# Fitting a two-helix minibinder to a Vps52 domain

A phenylalanine sits among leucines and other aromatic rings on a long, mostly helical face of our target, a Vps52 C-terminal domain-containing protein from Strongyloidea. A 68-residue minibinder lays two helices across this face. All structures and binding effects here are computed rather than measured, so they may be mistaken.

Target sequence: MQMHNDSVKALDVKRMQTAIDTRPHYIVRRYAELTCAFLVVTESSGREVGQKMEAILESCEDAVEQLLLRMSATLPSTRDRLVFLINNYDLTLTIIDERVVQDSRIHSIIHELEQKAIGEFVEATLQPHFSPLLSFVSECEPLVQQGHTHLLVRYNGEYILVIFFCLLTRFFGQAWTKWSPP

Starting binder: MDRLERFFRKHKRKFEERIRELERRRAEDGSLDVDIELRIAKAAAKLFERIYVFLKLLQRARRRRRRR

Modelled complex:
């Protein structure tokens, strides 16, 4: 069965649908279940059949990823887009981890996508609040590595400390550090 | 600059307490939202420590320049 084509066609036909509001995890669940079934079959298959099945799984994964990216683009903020992607990758990995013991290339691909998206989310969460301090760090790091610590006097340490104090007070007193999906 | 060290120790303890609480919650709940909060707290703590190190180095560099 070509899940790739069927899933894309179903979404295109039902684009007027509330599926985005009902969460594309339903499609992701079906993909994860298909993946689990294919992995069981490839475990007992010969090398030639296993290669063909793996190619099918990778084609389906690519199609699902493109669909998720397209759906995420309808969301209003970078934060929301990353939350959507992370939730869907995590659901897929959870289903595979529950049902399949064997290592797989598909699991590794989705795991890496999730880790990248989480890293981007952490950066996006921190950058608006810590941007001046991130600049300070990025400029000081090479000076220290090159042994030019005497040049650090060019920075206003008192200004940096004031910013540092203000941002930490906000960090510990603000809800922006919390993950709050709808 | 005794103030800088006190400031650092206070907030390092706050990060450690926050991280321990989140690690406990992750062990109990395992939810994605706790894991994400934990990663944010760890990233912020790491940035905090790097900034402290550079501020200390800056302080030392200024002391050297003043000594004639």
């Amino acid at each position: 069965m070509q899940m790739h084509n069927d899933s894309v066609k179903a979404l295109d036909v039902k684009r007027m649908q509330t599926a985005i509001d009902t969460r594309p995890h339903y499609i992701v669940r079906r993909y994860a279940e298909l993946t689990c079934a294919f992995l069981v079959v490839t475990e007992s298959s010969g090398r030639e059949v296993g290669q063909k099945m793996e190619a099918i799984l990778e084609s389906c994964e690519d199609a699902v990823e493109q669909l998720l990216l397209r759906m995420s683009a309808t969301l209003p903020s970078t934060r929301d887009r990353l939350v959507f992607l992370i939730n869907n990758y995590d659901l897929t990995l959870t289903i595979i981890d529950e049902r399949v013991v064997q290592d797989s290339r598909i699991h590794s691909i989705i795991h890496e996508l999730e880790q990248k998206a989480i890293g981007e989310f952490v950066e996006a969460t921190l950058q608006p609040h810590f941007s001046p301090l991130l600049s300070f760090v990025s400029e000081c790091e090479p000076l220290v590595q090159q042994g030019h610590t005497h040049l650090l006097v060019r920075y206003n340490g008192e200004y940096i400390l004031v910013i540092f104090f203000c941002l930490l007070t906000r960090f510990f007193g603000q809800a922006w550090t919390k993950w709050s999906p709808p | 600059m005794d103030r800088l060290e006190r400031f650092f120790r206070k907030h390092k303890r706050k990060f450690e307490e926050r991280i321990r609480e989140l690690e406990r919650r992750r062990a109990e709940d395992g939810s994605l939202d706790v894991d994400i909060e934990l990663r944010i707290a760890k990233a912020a703590a790491k940035l905090f420590e790097r900034i402290y190190v550079f501020l200390k180095l800056l302080q030392r560099a200024r002391r050297r320049r003043r000594r004639r």

That phenylalanine is the target's Phe164. Each round edits the best binder so far, called the parent sequence.

## 1. What does Arg39Phe + Phe48Tyr + Ile51Phe do?

The variant is predicted to bind much more weakly. In the parent sequence, Arg39 hydrogen-bonds to the target's Gln115, while Phe48 and Ile51 both meet its Phe164. Phenylalanine cannot make that hydrogen bond, and the larger side chains may crowd the interface, but the variant cannot be placed reliably enough to tell.

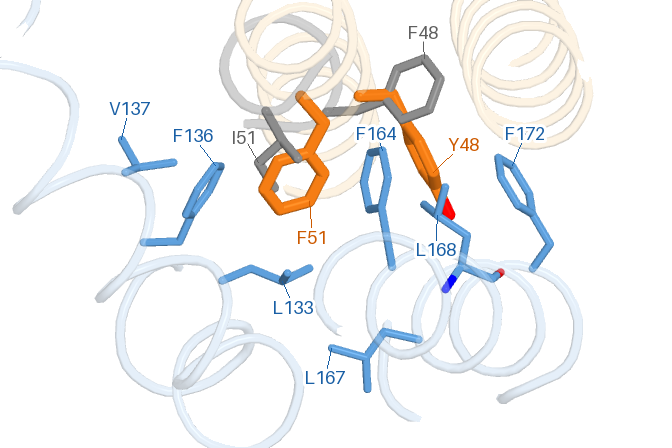
Ile51Phe and Phe48Tyr overlaid on the parent pose near target Leu133 and Phe164, with old side chains gray, new ones orange and target residues blue. Only one of the repeated predictions is pictured each time, with dashes for its possible hydrogen bonds; the text follows the consensus of the predictions, so the two can differ.

## 2. Does Arg18Gly make a difference?

Predicted binding is about the same. Arg18, on the binder's first helix, only grazes the target's Phe172 and Thr177, and glycine makes no lasting contact, so there seems little to lose. The parent sequence stays.

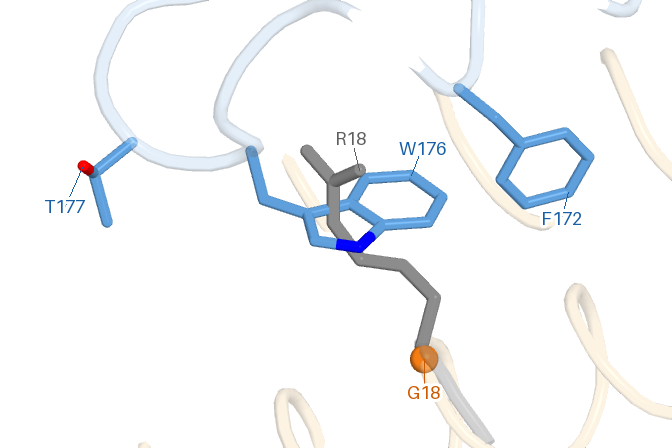
Arg18Gly beside target Phe172, Trp176 and Thr177.

## 3. What happens with Ile36Val?

The predicted effect is neutral, and the edit is not kept. Ile36, on the second helix, rests against the target's Ile118, Phe121 and Trp179. The shorter valine loses Ile118 but still reaches both rings, which apparently suffices.

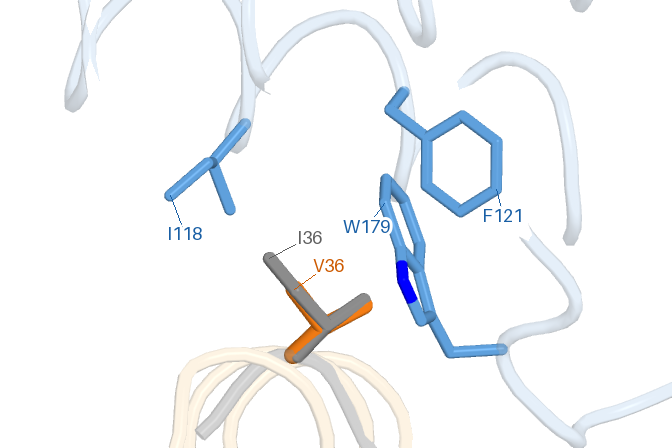
Ile36Val with target Ile118, Phe121 and Trp179.

## 4. And with Ile36Met?

Expected affinity again holds level. Flexible methionine keeps isoleucine's partners, while the binder's Leu4 picks up target Leu161 and its Leu32 picks up target Trp179. Position 36 appears to accept several hydrophobic shapes, and isoleucine remains.

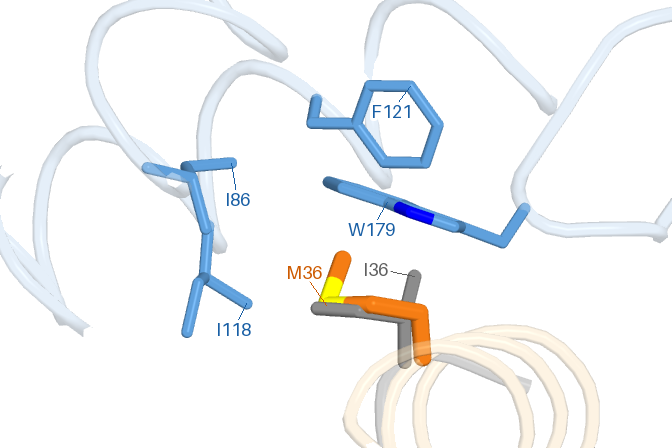
Ile36Met among target Ile86, Ile118, Phe121 and Trp179.

## 5. How does Leu32Met + Ile51Arg + Leu55Lys fare?

This is a far poorer predicted binder, with no dependable pose. The parent's Leu32 touches target Ile86 and Asp90, and its Ile51 and Leu55 cover a greasy patch including Leu133, Phe136 and Ile160. Burying positive charges there is a likely cost, though no edit is tested alone.

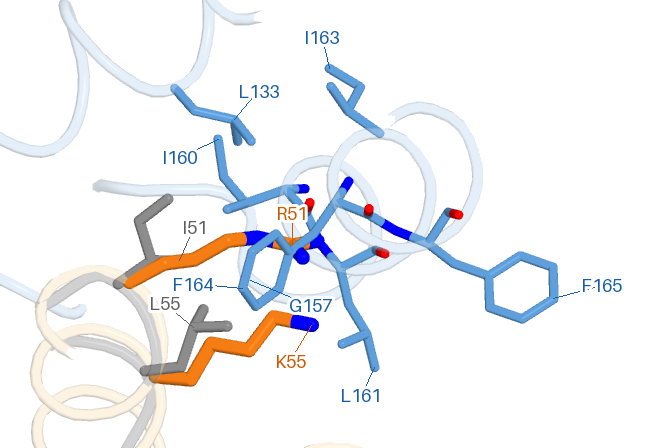
Ile51Arg and Leu55Lys overlaid on the parent pose near target Leu133, Ile160 and Phe164.

## 6. What comes of Leu4Phe?

The edit leaves predicted affinity essentially unchanged and is set aside. The binder's Leu4 just brushes the target's Leu161. Phenylalanine settles against it more fully, but the added contact brings no evident benefit.

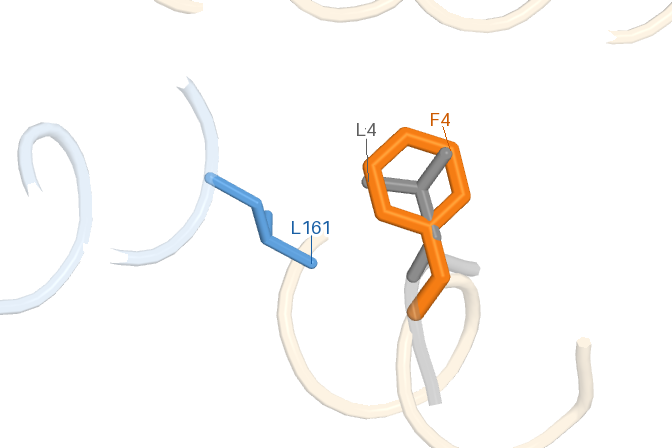
Leu4Phe next to target Leu161.

## 7. What about Phe15Leu + Arg39Val + Leu55Tyr?

The predicted effect is strongly negative. These edits remove a ring from the target's Leu168, Phe171 and Phe172, take away the hydrogen-bond partner of its Gln115, and add bulk by its Phe136 and Ile160. Any could matter, and the modelled pose is too uncertain to separate them.

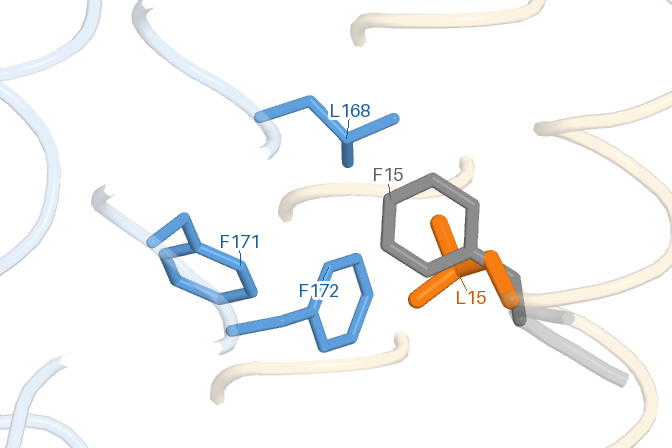
Phe15Leu against target Leu168, Phe171 and Phe172.

## 8. What does Arg39Asn change?

It is expected to reduce affinity. Asparagine still touches the target's Ile118 but loses the hydrogen bond to Gln115, probably because it is too short. The binder also shifts: its first helix gives up contacts with target Leu168 and Phe172 and gains others, including a salt bridge from Arg3 to target Glu158. Arginine stays.

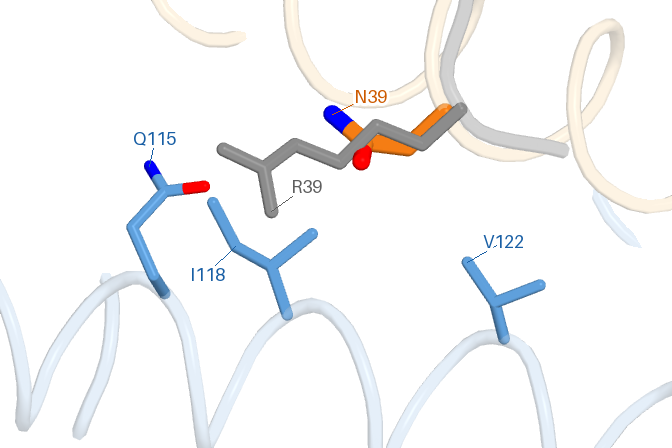
Arg39Asn with target Gln115, Ile118 and Val122.

## 9. Where does Phe7Arg + Phe54Tyr + Arg62Gln lead?

The variant is predicted to bind much more tightly and becomes the parent sequence. Phe7 had covered the target's Leu161, Phe164, Phe165 and Leu168. Arg7 keeps only Phe165, but the binder's Phe8 now meets Phe164 and Leu168. Tyr54 retains the old ring's target partners and adds a hydroxyl, which may suit a spot bordered by Glu141. Gln62 loses arginine's hydrogen bonds to the target backbone at Val153 and Tyr155.

Repacking of the first helix might help, but the contacts do not readily explain so large a gain, and no single edit can claim it.

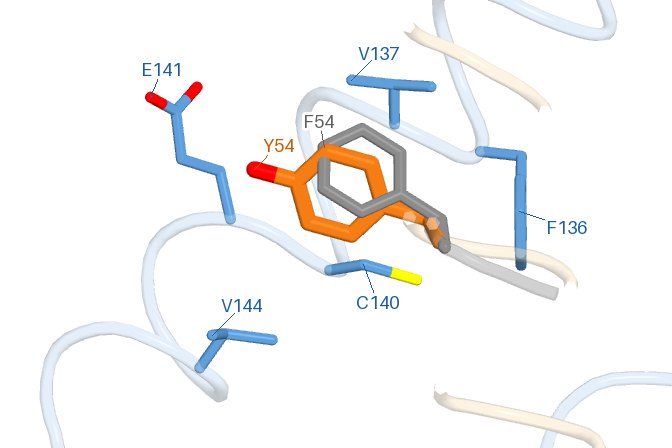
Phe54Tyr against target Phe136, Val137, Cys140, Glu141 and Val144.

## 10. What is the effect of Ala44Tyr?

Tyrosine here is expected to reduce affinity sharply. The binder's Ala44 nestles against the target's Leu126, Phe130 and Phe171. Tyrosine trades Phe171 for Trp176, and the binder's Phe8, His11 and Phe48 also lose contacts. This suggests a tight spot where a large ring disturbs the surrounding fit.

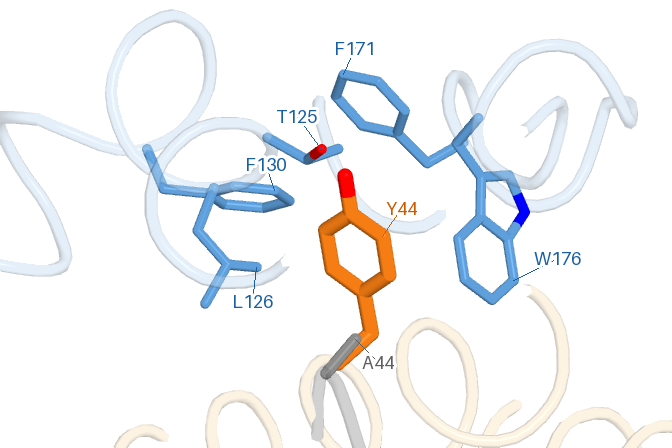
Ala44Tyr among target Leu126, Phe130, Phe171 and Trp176.

## 11. How does Arg7Met + Ala44Pro + Leu55Met compare?

It is a much poorer predicted binder. Met7 keeps the target's Phe165, Pro44 loses its Leu126, and Met55 exchanges its Phe164 for Gly157. Proline interrupts a helix's backbone hydrogen bonding, which makes it a plausible but unproven culprit.

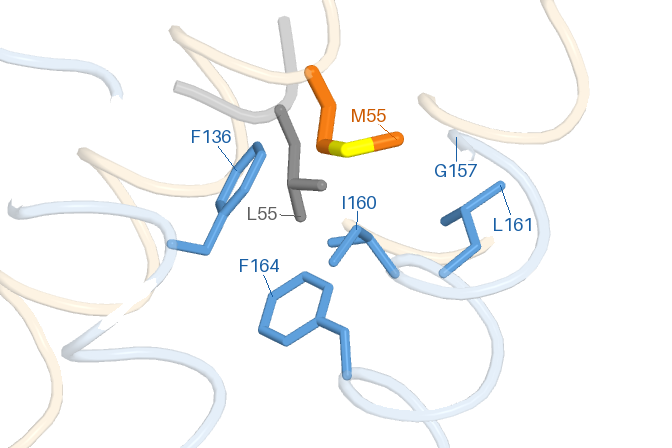
Leu55Met near target Phe136, Gly157, Ile160 and Phe164.

## 12. What follows from Ile51Phe + Tyr54Ile + Leu58Tyr?

The design is predicted to bind far more weakly. Phe51 leaves the target's Phe130 for Phe136 and Ile160, and Ile54 no longer reaches its Val144. Tyr58 hydrogen-bonds to the backbone of target Gly157 but loses Phe136. Reshaping successive helical turns together may spoil a close fit, despite the new contacts.

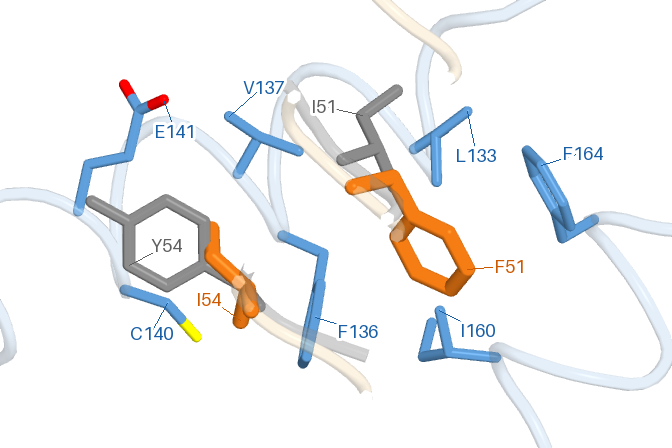
Ile51Phe and Tyr54Ile with target Phe136, Val137, Glu141 and Phe164.

## 13. Does Ala41Tyr matter?

Predicted affinity hardly moves, so alanine stays. The binder's Ala41 scarcely reaches the target's Phe171, whereas tyrosine lies against Phe171, Phe172 and Trp176. Meanwhile the binder's Phe8 loses target Phe164 and Leu168, so gains and losses may cancel.

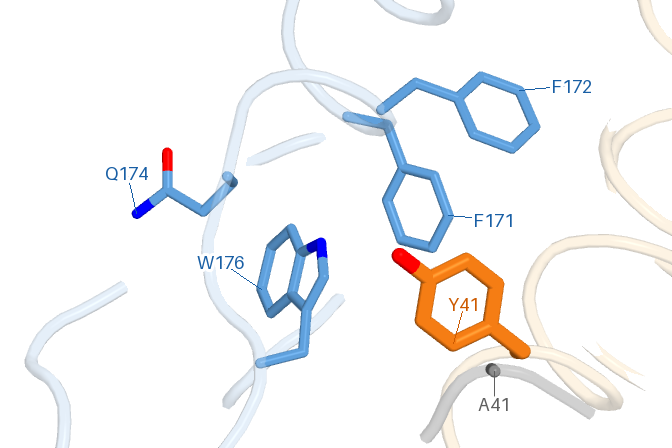
Ala41Tyr beside target Phe171, Phe172 and Trp176.

## 14. What does Ala61Ser do?

The variant is an equivalent predicted binder and is not carried forward. The binder's Ala61 skims the target's Thr149, His150 and Val153, and serine adds a hydrogen bond to the Thr149 backbone. At an interface edge, such a bond may merely replace one with water.

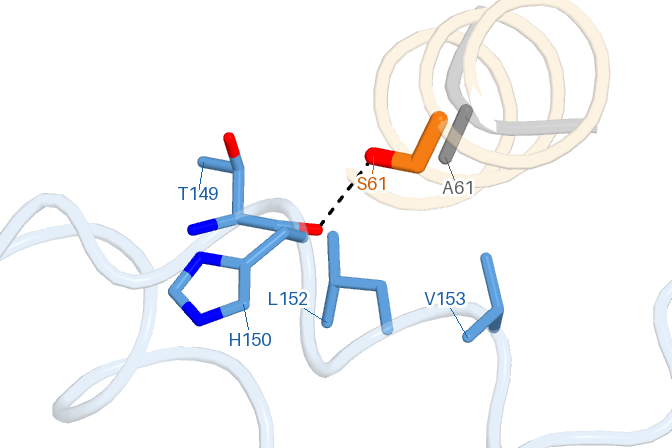
Ala61Ser near target Thr149, His150 and Val153.

## 15. How does Phe8Tyr + Leu47Glu + Phe48Ala turn out?

The predicted effect is roughly neutral, and the parent sequence stands. Ala48 gives up nearly all of phenylalanine's packing around target Phe164, and Glu47 keeps only target Phe130. Tyr8 holds the target's Phe164 and Leu168 and adds Phe165. That might compensate, but the contacts leave this tolerance largely unexplained.

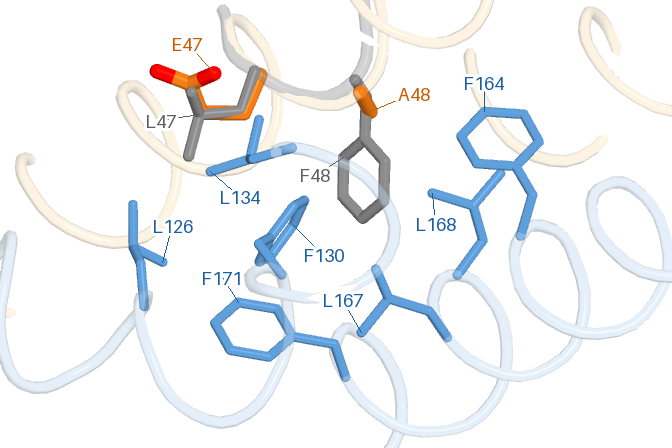
Phe48Ala and Leu47Glu facing target Leu126, Phe130, Phe164 and Leu168.

## 16. What happens with Ala43Arg?

No real change in affinity is expected, and the edit is dropped. Alanine sits almost clear of the target's Val122 and Leu126, while arginine lies along both and forms a salt bridge with Glu123. The binder's Asp33 loses its hydrogen bond to target Trp179, perhaps offsetting the gain.

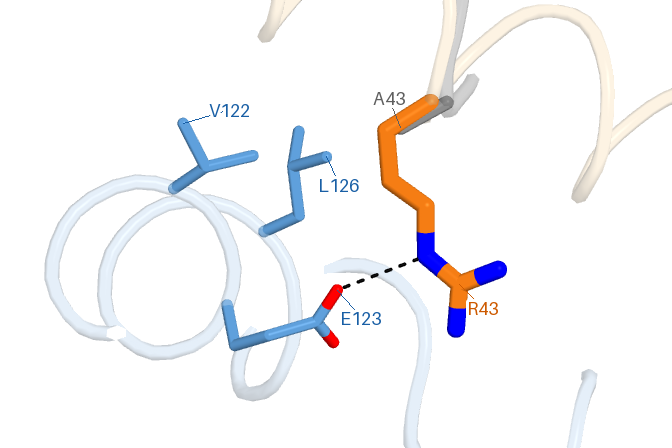
Ala43Arg with target Val122, Glu123 and Leu126.

## 17. What about Leu4Trp + Arg39Tyr + Ile51Trp?

Together they are expected to reduce affinity greatly. Trp4 gains a hydrogen bond to the target's Glu158, but Tyr39 loses the one to Gln115. Trp51 moves off target Phe130 and Val137 toward Ile160 and Leu161, and the binder's Phe8 comes away from the target. Crowding and the lost bond could both contribute.

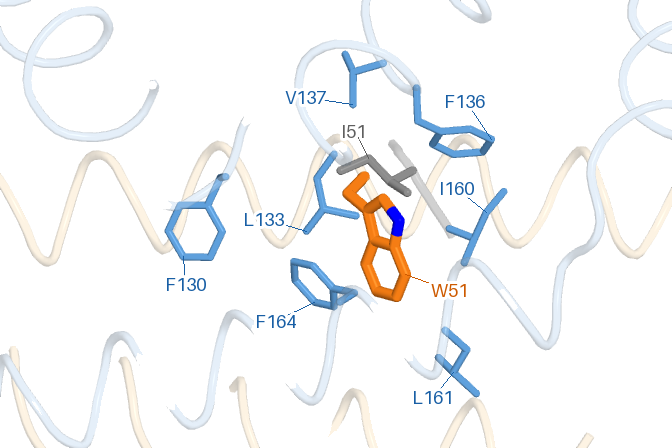
Ile51Trp among target Phe130, Leu133, Val137 and Phe164.

## 18. What does Asp35Lys change?

The edit is expected to enhance affinity, and it is kept. The binder's Asp35 makes only glancing contact with the target's Ile118, whereas lysine forms salt bridges with its Asp90 and Glu114. Some contacts shift elsewhere, but the likeliest explanation is that a long, positive side chain replaces a negative one beside an acidic patch.

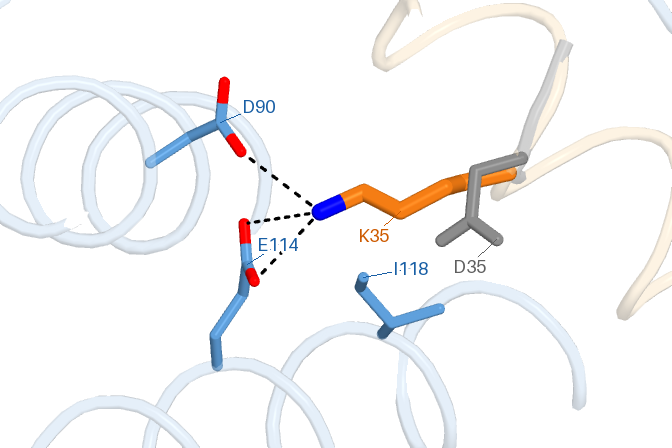
Asp35Lys with target Asp90, Glu114 and Ile118.

## What does this target want from a binder?

The best design carries Phe7Arg + Asp35Lys + Phe54Tyr + Arg62Gln. It is predicted to bind much more tightly than the start, with a confidently modelled interface.

Final binder: MDRLERRFRKHKRKFEERIRELERRRAEDGSLDVKIELRIAKAAAKLFERIYVYLKLLQRAQRRRRRR

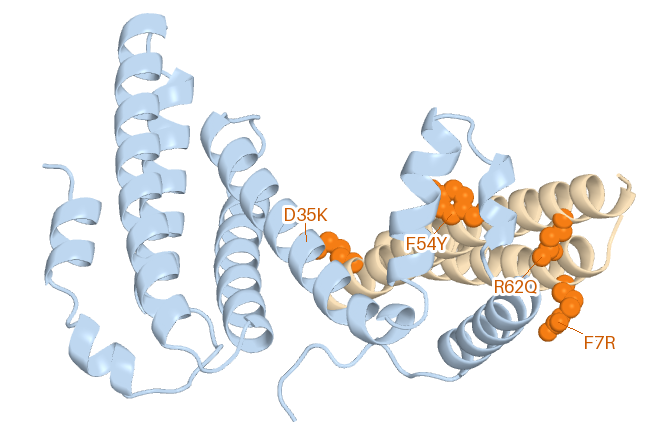
The final complex, with the target pale blue, the binder pale orange and side chains that differ from the start as orange spheres.

The predictions favor a hydrophobic stripe along the binder's second helix. Ile36 and Ile40 cover the target around Phe121 and Val122, and Ile51, Tyr54, Leu55 and Leu58 cover the region around Phe136 and Phe164. From the first helix, Phe8, His11 and Phe15 meet the target's stretch from Phe164 to Phe172. Arg7, Tyr54 and Gln62 are supported only as a set.

Single edits favor lysine at binder position 35 for the target's acidic pair, arginine over asparagine at 39 to reach target Gln115, and small alanine over tyrosine at 44. Position 36 accepts valine or methionine, and even Leu47 and Phe48 can be replaced in one combination. Added contacts at 4, 41, 43 and 61 bring no clear predicted gain.

The predictions argue against large rings or charge at binder position 51, replacing leucine at 55, and proline at 44, although these warnings all come from combined edits. Medium-sized aliphatic side chains remain the best-supported choice at 51 and 55.